Mutating an antibody Fv against a Dickeya helix-turn-helix protein

The starting design was an antibody Fv modelled across a short loop and the neighboring helices of a helix-turn-helix domain-containing protein from Dickeya.

Target: MKFHDDIVMDLKKWIASNLSEKIVIDVISERSGYSKWYVQRLFRKVTGITLATYVRQQRLSKASCELINTNHTIAYIALQNGFADQQTFHRVFARYYKQAPSKWRKNQSAGRG

Starting Fv: VH: QVQLTESGPGLVAPSQSLSITCTVSGFSLTDYAVHWVRQPPGKGLEWLVVISFGGSTGYNSALKSRLSISKDNSKSQVFLKMNSLQTDDTAMYYCARGTGTSYWGQGTTLTVSS VL: DIELTQSPATLSVTPGDSVSLSCRASQSIGNVLHWYQQKSHESPRLLIKYASELESGIPSRFSGSGSGTDFTLSINSVETEDFGMYFCQQVYSPPYTFGGGTKLEIK

Here is the predicted structure of the unmutated complex.
């Protein structure tokens, strides 16, 4: 459905612009006009992944860029990207990118891309 | 201090078109979806349509061919349009915020009669 | 479309009685159902969200239960202000249909 794709695209954009905040399903529901249950099913149907997975991937992607482009501490970057603490961020990041955040920063910042 | 207020023509002839405005205050249309619901006299409630924060819409499929919804975020207004009115479209029309909505307008009556 | 069947259509009680109102869905909707009260010449008033979550400002004598297809709104010790219409609404999938209502009236 064309308008179903429109709401999911609007939500993706809103999520990407609000990654430092706590993204709660109640807010997603009120913004979209769909129930907590329906909006999550719709999001998965359109994108192929859960809303929670999308949020995590967006946070990791933003953090990966900040590791390369800034001198902020890893703890600061973790907090700015909505992770509860550096330990959680480290574990989730390493699982996703197959490298620790400090190694990612070192390898990419040294001109390796 | 969230408020929604409906305004419309009151009386319309069959086959004509309806335009009803929901004016909101106490919140931004860029943050919340708005729904339209109607209630025929002495009968139950019928959900019509929703417009989301970003402007995307969802319609009651039984009425989709006759309904459209739009909004002007800067004026805090939501517009419901319905074509090809019949006497069974006579109802109280409400706008409401959210899916488990605590906030309803007071409603505006539409009578479709010749 | 998901149909909601409310029963009974009318319930006559004396203030102080405790009552239960039924809403049955034509398919499983998990807990994704809301309850509203509507008094004459007023807009609907949200009582219960998601089958059992009491809305802020609603008296604790109201409660909701159920999941799947069978849902109940309960009022412990009905007060004179509670008389009116009660509607359930499913918000599981659009169109967000309402039940036909139960009229709670004084005996």
């Amino acid at each position: 459905m064309k308008f179903h794709d429109d709401i999911v695209m609007d939500l993706k954009k809103w999520i990407a612009s609000n990654l430092s905040e706590k993204i709660v399903i109640d807010v997603i529901s009120e913004r979209s006009g769909y129930s907590k249950w329906y909006v999550q099913r719709l999001f998965r149907k359109v994108t192929g992944i859960t809303l929670a997975t999308y949020v995590r991937q967006q946070r990791l992607s933003k953090a990966s860029c900040e590791l390369i482009n800034t001198n902020h501490t890893i703890a600061y970057i973790a907090l700015q990207n909505g992770f509860a603490d550096q330990q959680t961020f480290h574990r989730v990041f390493a699982r996703y990118y197959k490298q620790a955040p400090s190694k990612w920063r070192k390898n990419q910042s040294a001109g390796r891309g | 201090q969230v408020q929604l207020t409906e305004s419309g023509p009151g009386l319309v002839a069959p086959s004509q078109s309806l335009s009803i405005t929901c004016t909101v205050s106490g919140f931004s249309l860029t943050d919340y979806a708005v729904h339209w619901v109607r209630q025929p006299p002495g009968k139950g409630l019928e959900w019509l349509v929703v417009i989301s924060f970003g402007g995307s819409t969802g319609y009651n499929s039984a009425l989709k061919s006759r309904l459209s919804i739009s909004k002007d975020n800067s004026k805090s207004q939501v517009f419901l349009k319905m074509n090809s009115l019949q006497t069974d479209d006579t109802a109280m029309y409400y706008c409401a915020r959210g899916t488990g909505t605590s906030y309803w307008g007071q409603g505006t009556t539409l009578t479709v009669s010749s | 479309d998901i149909e909601l069947t409310q029963s009974p259509a009318t319930l006559s009680v004396t203030p102080g009685d405790s009552v239960s109102l039924s809403c049955r869905a034509s398919q499983s909707i998990g807990n994704v159902l809301h309850w509203y009260q509507q008094k004459s010449h007023e807009s609907p008033r949200l009582l219960i969200k998601y089958a059992s979550e009491l809305e802020s400002g609603i008296p604790s004598r109201f409660s909701g239960s159920g999941s799947g297809t069978d849902f109940t709104l309960s009022i412990n010790s009905v007060e004179t202000e509670d008389f009116g219409m009660y509607f359930c609404q499913q918000v599981y999938s659009p169109p967000y249909t309402f039940g036909g209502g139960t009229k709670l009236e004084i005996k």

The heavy chain covered target Glu30 to Tyr34 and reached the helix carrying Asp10, while the light chain lay against target Tyr34 to Tyr38. Numbering is sequential along each chain. All structures and outcomes here come from computed predictions, and no affinity was measured. Each round modified the incumbent, the best design so far.

Round 1 made light-chain Y50V and Y92K. Tyr50 had hydrogen-bonded to the backbone of target Lys36, and Tyr92 had rested on target Trp37. Predicted affinity was far lower. The complex could not be modelled reliably, so blaming the lost aromatic rings is only an inference.

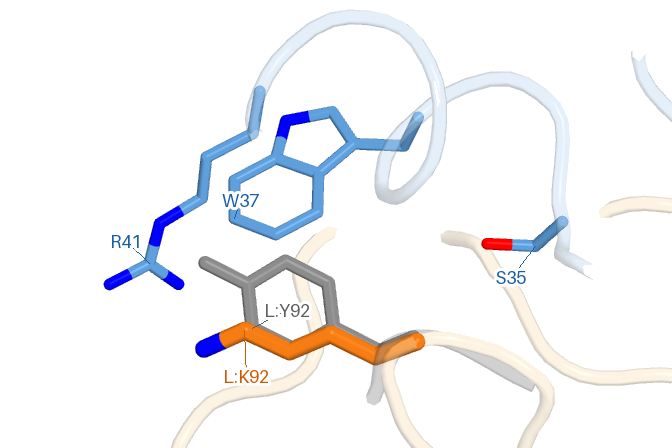
Light-chain Y92K, old side chain gray and new orange, with target Ser35, Trp37 and Arg41 in blue. Only one of the repeated predictions is pictured each time, with dashes for its possible hydrogen bonds; the description keeps to bonds found in a majority of the models.

Round 2 paired heavy-chain T30K and S52N. Thr30 had bonded through its backbone to target Arg31, and Ser52 had touched target Ser32. The pair came out behind in the prediction. Both contacts survived and Asn52 also reached target Ile7, so the contacts do not explain the drop.

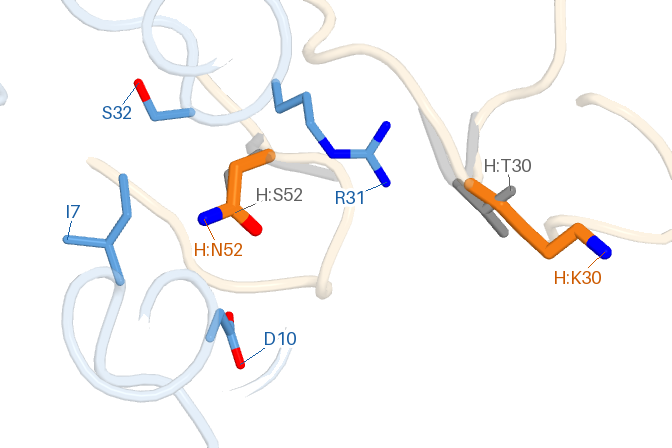
Heavy-chain S52N and T30K with target Ile7, Asp10, Arg31 and Ser32.

Round 3 combined heavy-chain T30S and V50I with light-chain Y92P, at positions touching target Arg31, Tyr34 and Trp37, respectively. The calculation strongly disfavored it and gave no dependable binding mode. Proline may have distorted CDR-L3, or isoleucine crowded target Tyr34.

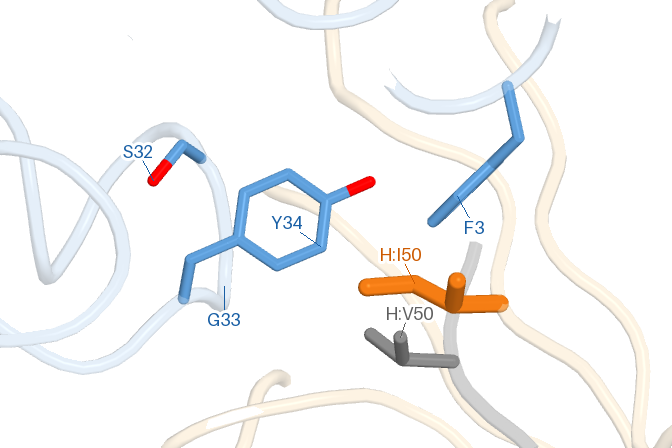
Heavy-chain V50I with target Phe3, Ser32, Gly33 and Tyr34.

Round 4 tried heavy-chain D31L, G55H and T99S. Asp31 had formed a salt bridge with target Arg31, while Gly55 had grazed target Asp10, and Thr99 target Ser29 and the loop. Predicted affinity was about unchanged, and the incumbent stayed. Leu31 took over heavy-chain Thr30's backbone bond to target Arg31, and His55 found no stable partner. Ser99 hydrogen-bonded to target Ser29, perhaps offsetting the lost salt bridge.

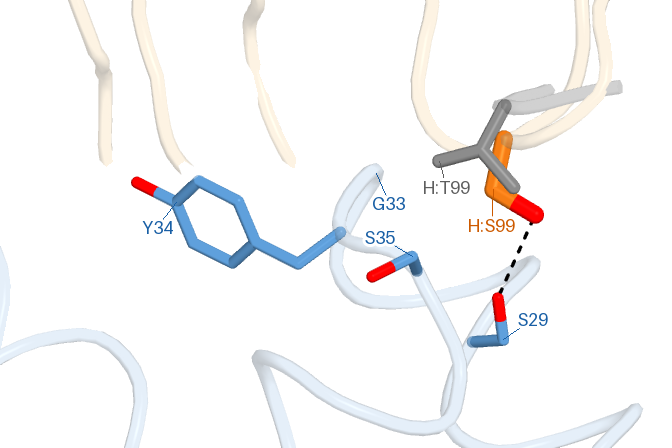
Heavy-chain T99S with target Ser29, Gly33, Tyr34 and Ser35.

Round 5 made heavy-chain A33L and F53L plus light-chain Y92Q. Ala33 had shared a backbone bond with target Glu30, Phe53 had nestled among target Asp10, Leu11, Trp14 and Arg31, and Tyr92 had met target Trp37. The variant was expected to be a much weaker binder. It had no reliable placement, possibly because two aromatic contacts were removed together.

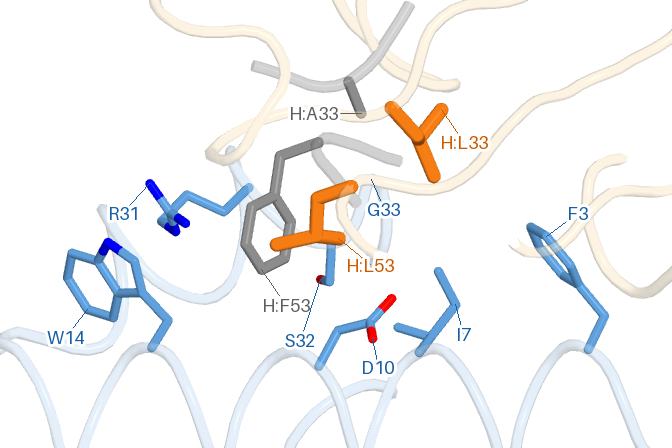
Heavy-chain F53L and A33L with target residues including Asp10, Trp14 and Arg31.

Round 6 brought heavy-chain Y32K, G54R and T99S. Tyr32 had leaned on target Glu30, while Gly54 had only brushed target Asp10, and Thr99 the target loop. The prediction was roughly level, so nothing was kept. Arg54 formed a salt bridge with target Asp10, heavy-chain Arg97 formed one with target Glu30, and Ser99 bonded to target Ser29 and Ser35. Lys32 largely lost touch with the target, which may have cancelled those gains.

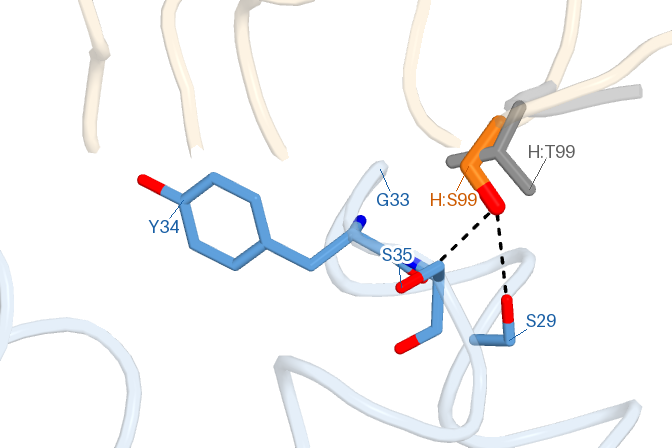
Heavy-chain T99S beside target Ser29 and Gly33 to Ser35.

Round 7 introduced heavy-chain H35Y, S56F and G58Y. His35 had bonded to the backbone of target Gly33, Ser56 had contacted target Asp6 and Ile7, and Gly58 had skimmed target Phe3 and Tyr34. The predicted effect was strongly negative, with no trustworthy complex. Three larger side chains probably exceeded the available room.

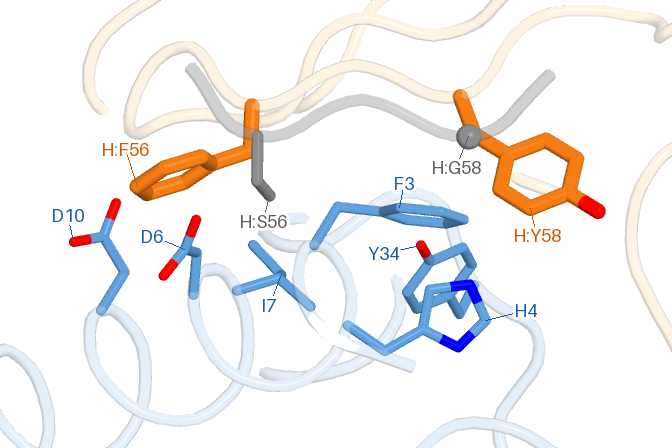
Heavy-chain S56F and G58Y with target residues including Phe3, Asp6, Ile7 and Tyr34.

Round 8 joined heavy-chain Y32F and G54I, beside target Glu30 and Asp10, to light-chain V91L, where valine had packed against and backbone-bonded to target Ser35. Predicted affinity was lower. Phe32 and Ile54 contacted their neighbors, but Leu91 kept only the bond. Heavy-chain His35 lost its bond to target Gly33 and heavy-chain Val50 left target Tyr34, suggesting that added bulk shifted the fit.

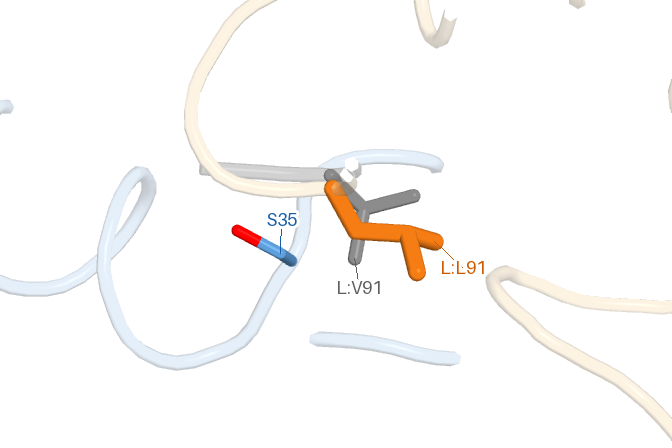
Light-chain V91L with target Ser35.

Round 9 made heavy-chain G54K and S56V, facing target Asp10, Asp6 and Ile7, and light-chain Y92L, facing target Trp37. It came out far behind in the prediction. Lys54 and Val56 both contacted the target helix, but Leu92 hardly reached target Trp37, and heavy-chain Val50 again left target Tyr34. Every replacement of light-chain Tyr92 had accompanied a large drop, suggesting that the ring mattered, though none was tested alone.

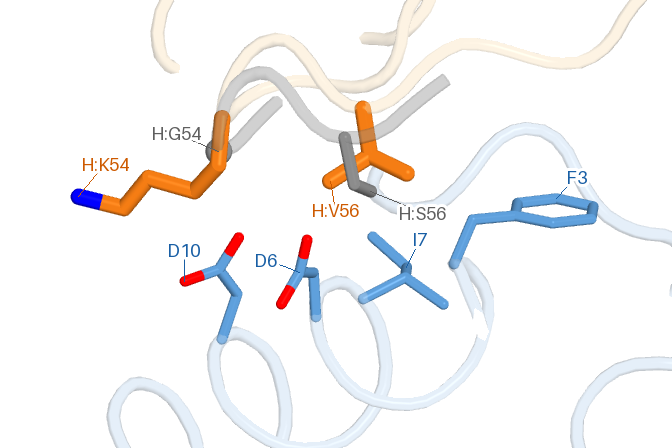
Heavy-chain S56V and G54K with target Phe3, Asp6, Ile7 and Asp10.

Round 10 paired heavy-chain T99S with light-chain S93T. Thr99 had sat loosely by target Ser29 and the loop, and Ser93 had touched target Tyr38. The calculation favored the pair, and both mutations entered the incumbent. Ser99 hydrogen-bonded to target Ser29 and Glu30 and settled against target Gly33 and Tyr34, while Thr93 stayed on target Tyr38. Shedding a methyl group plausibly let serine approach more closely, although T99S had brought no net gain in other combinations.

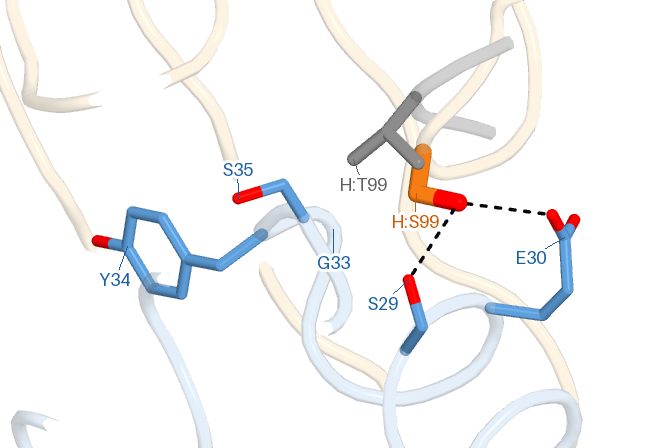
Heavy-chain T99S with target Ser29, Glu30, Gly33, Tyr34 and Ser35.

Round 11 combined heavy-chain G98R with the light-chain reversion T93S. Gly98 had grazed target Glu30 and Gly33, and Thr93 had rested on target Tyr38. Predicted affinity was much lower. Arg98 gained no firm contact, Ser93 loosened, and heavy-chain Ser99 lost its bonds to target Ser29 and Glu30. The bulky arginine may have displaced CDR-H3.

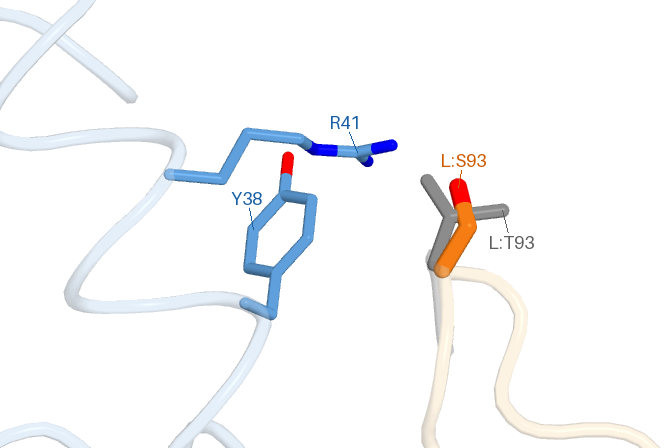
Light-chain T93S with target Tyr38 and Arg41.

Round 12 tried heavy-chain S52G and light-chain P94A. Ser52 had contacted target Ser32, and Pro94 target Tyr34 and Tyr38. The predicted effect was negative. Gly52 made only glancing contact and Ala94 retained just target Tyr38, so the smaller residues probably left gaps.

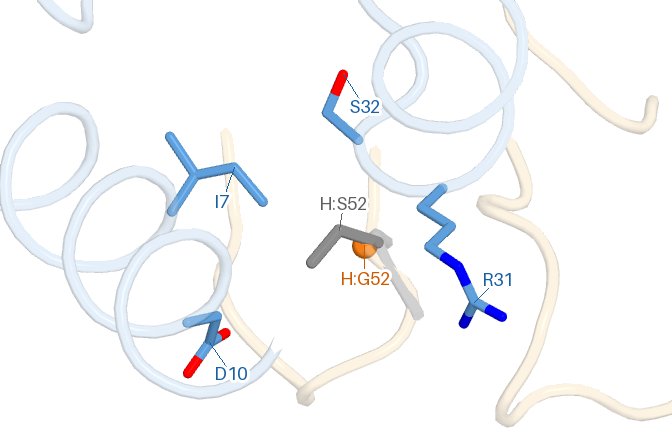
Heavy-chain S52G with target Ile7, Asp10, Arg31 and Ser32.

Round 13 made heavy-chain H35S and F53N with light-chain P94M. The old residues had engaged, respectively, the target's Gly33, its patch around Trp14, and its Tyr34 and Tyr38. This was expected to be a far weaker binder. No credible arrangement emerged, perhaps because several central contacts were disturbed at once.

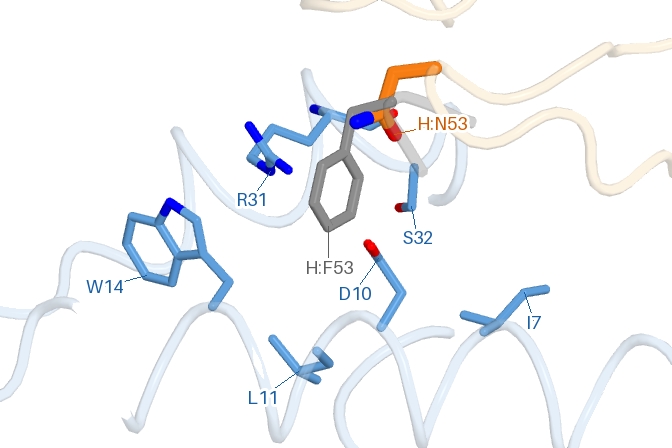
Heavy-chain F53N with target residues including Asp10, Leu11, Trp14 and Arg31.

Round 14 combined heavy-chain G54R with light-chain V32D and Y96P. Gly54 had brushed target Asp10, Val32 had touched target Trp37, and Tyr96 had met target Tyr34 and bonded to the backbone of target Ser35. The variant came out ahead in the prediction and became the incumbent. Arg54 lay against target Asp10, and Asp32 kept target Trp37 while adding a salt bridge to target Arg41. Pro96 made no lasting contact, and light-chain Thr93 left target Tyr38. Light-chain Tyr92 switched from target Trp37 to Arg41, with light-chain Asn31 and Tyr50 taking up the tryptophan. Better charge pairing may have outweighed the losses, but no single mutation can be credited.

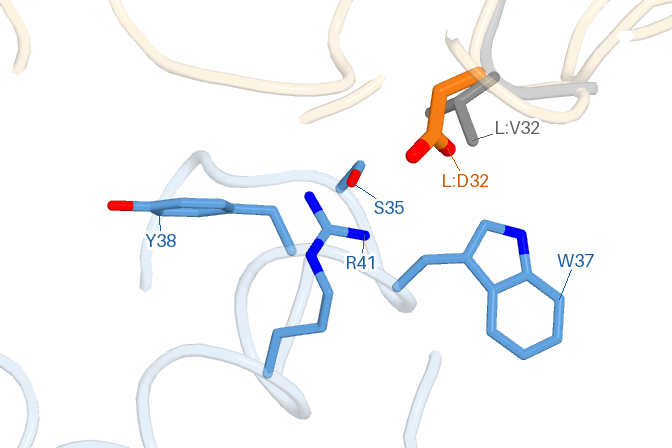
Light-chain V32D with target Ser35, Trp37, Tyr38 and Arg41.

Round 15 made heavy-chain R54K and G100E. Arg54 had contacted target Asp10, and Gly100 had skimmed target Glu30. Predicted affinity hardly moved, and the incumbent stayed. Lys54 preserved its contact, but Glu100 put a like charge near target Glu30, and light-chain salt bridges to target Lys36 and Arg41 disappeared. The contacts do not explain why this cost so little.

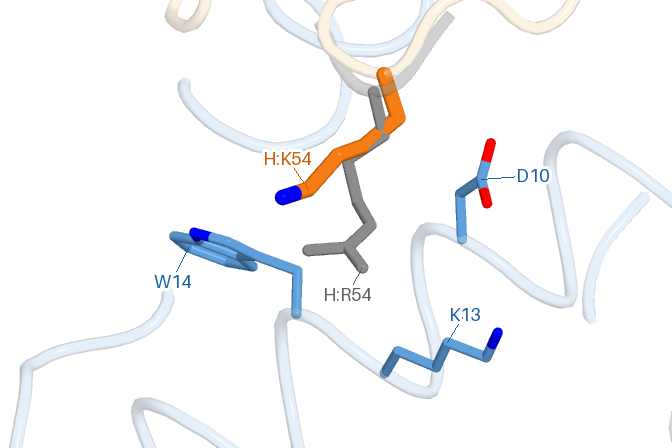
Heavy-chain R54K with target Asp10, Lys13 and Trp14.

The best design overall came from round 14, carrying heavy-chain G54R and T99S and light-chain V32D, S93T and Y96P. It was expected to bind more strongly than the start, with moderate confidence in the modelled interface.

Final Fv: VH: QVQLTESGPGLVAPSQSLSITCTVSGFSLTDYAVHWVRQPPGKGLEWLVVISFRGSTGYNSALKSRLSISKDNSKSQVFLKMNSLQTDDTAMYYCARGSGTSYWGQGTTLTVSS VL: DIELTQSPATLSVTPGDSVSLSCRASQSIGNDLHWYQQKSHESPRLLIKYASELESGIPSRFSGSGSGTDFTLSINSVETEDFGMYFCQQVYTPPPTFGGGTKLEIK

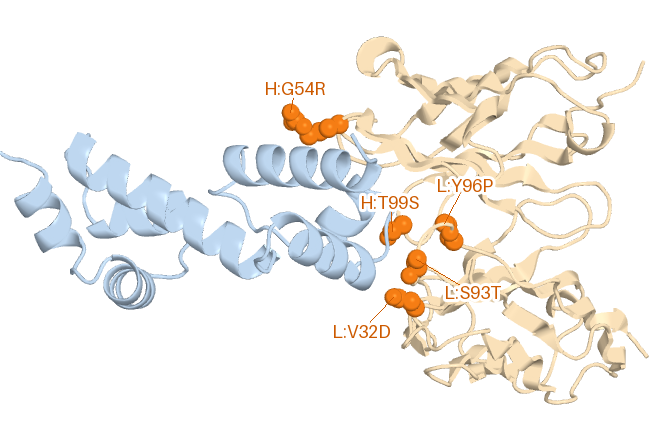
The whole final complex, target pale blue and binder pale orange, with side chains that differ from the start as orange spheres.

For this target, the predictions favor a close fit around its Gly33 to Ser35 loop. On the heavy chain, that means hydrogen-bonding His35, compact Ala33, Val50 and Ser52, and small polar Ser99, with aromatic Phe53 against target Leu11 and Trp14. On the light chain, they favor Tyr50 and Tyr92 along target Lys36 to Arg41, and compact hydrophobic Val91 and Pro94 by the loop. At the edges, they favor a basic residue at heavy-chain 54 near target Asp10 and an acidic one at light-chain 32 near target Arg41. They argue against removing those aromatic rings, shrinking heavy-chain 52 and light-chain 94, or adding bulk at heavy-chain 33, 35 and 98 or light-chain 91. Because mutations always came in groups, each of these preferences remains an inference.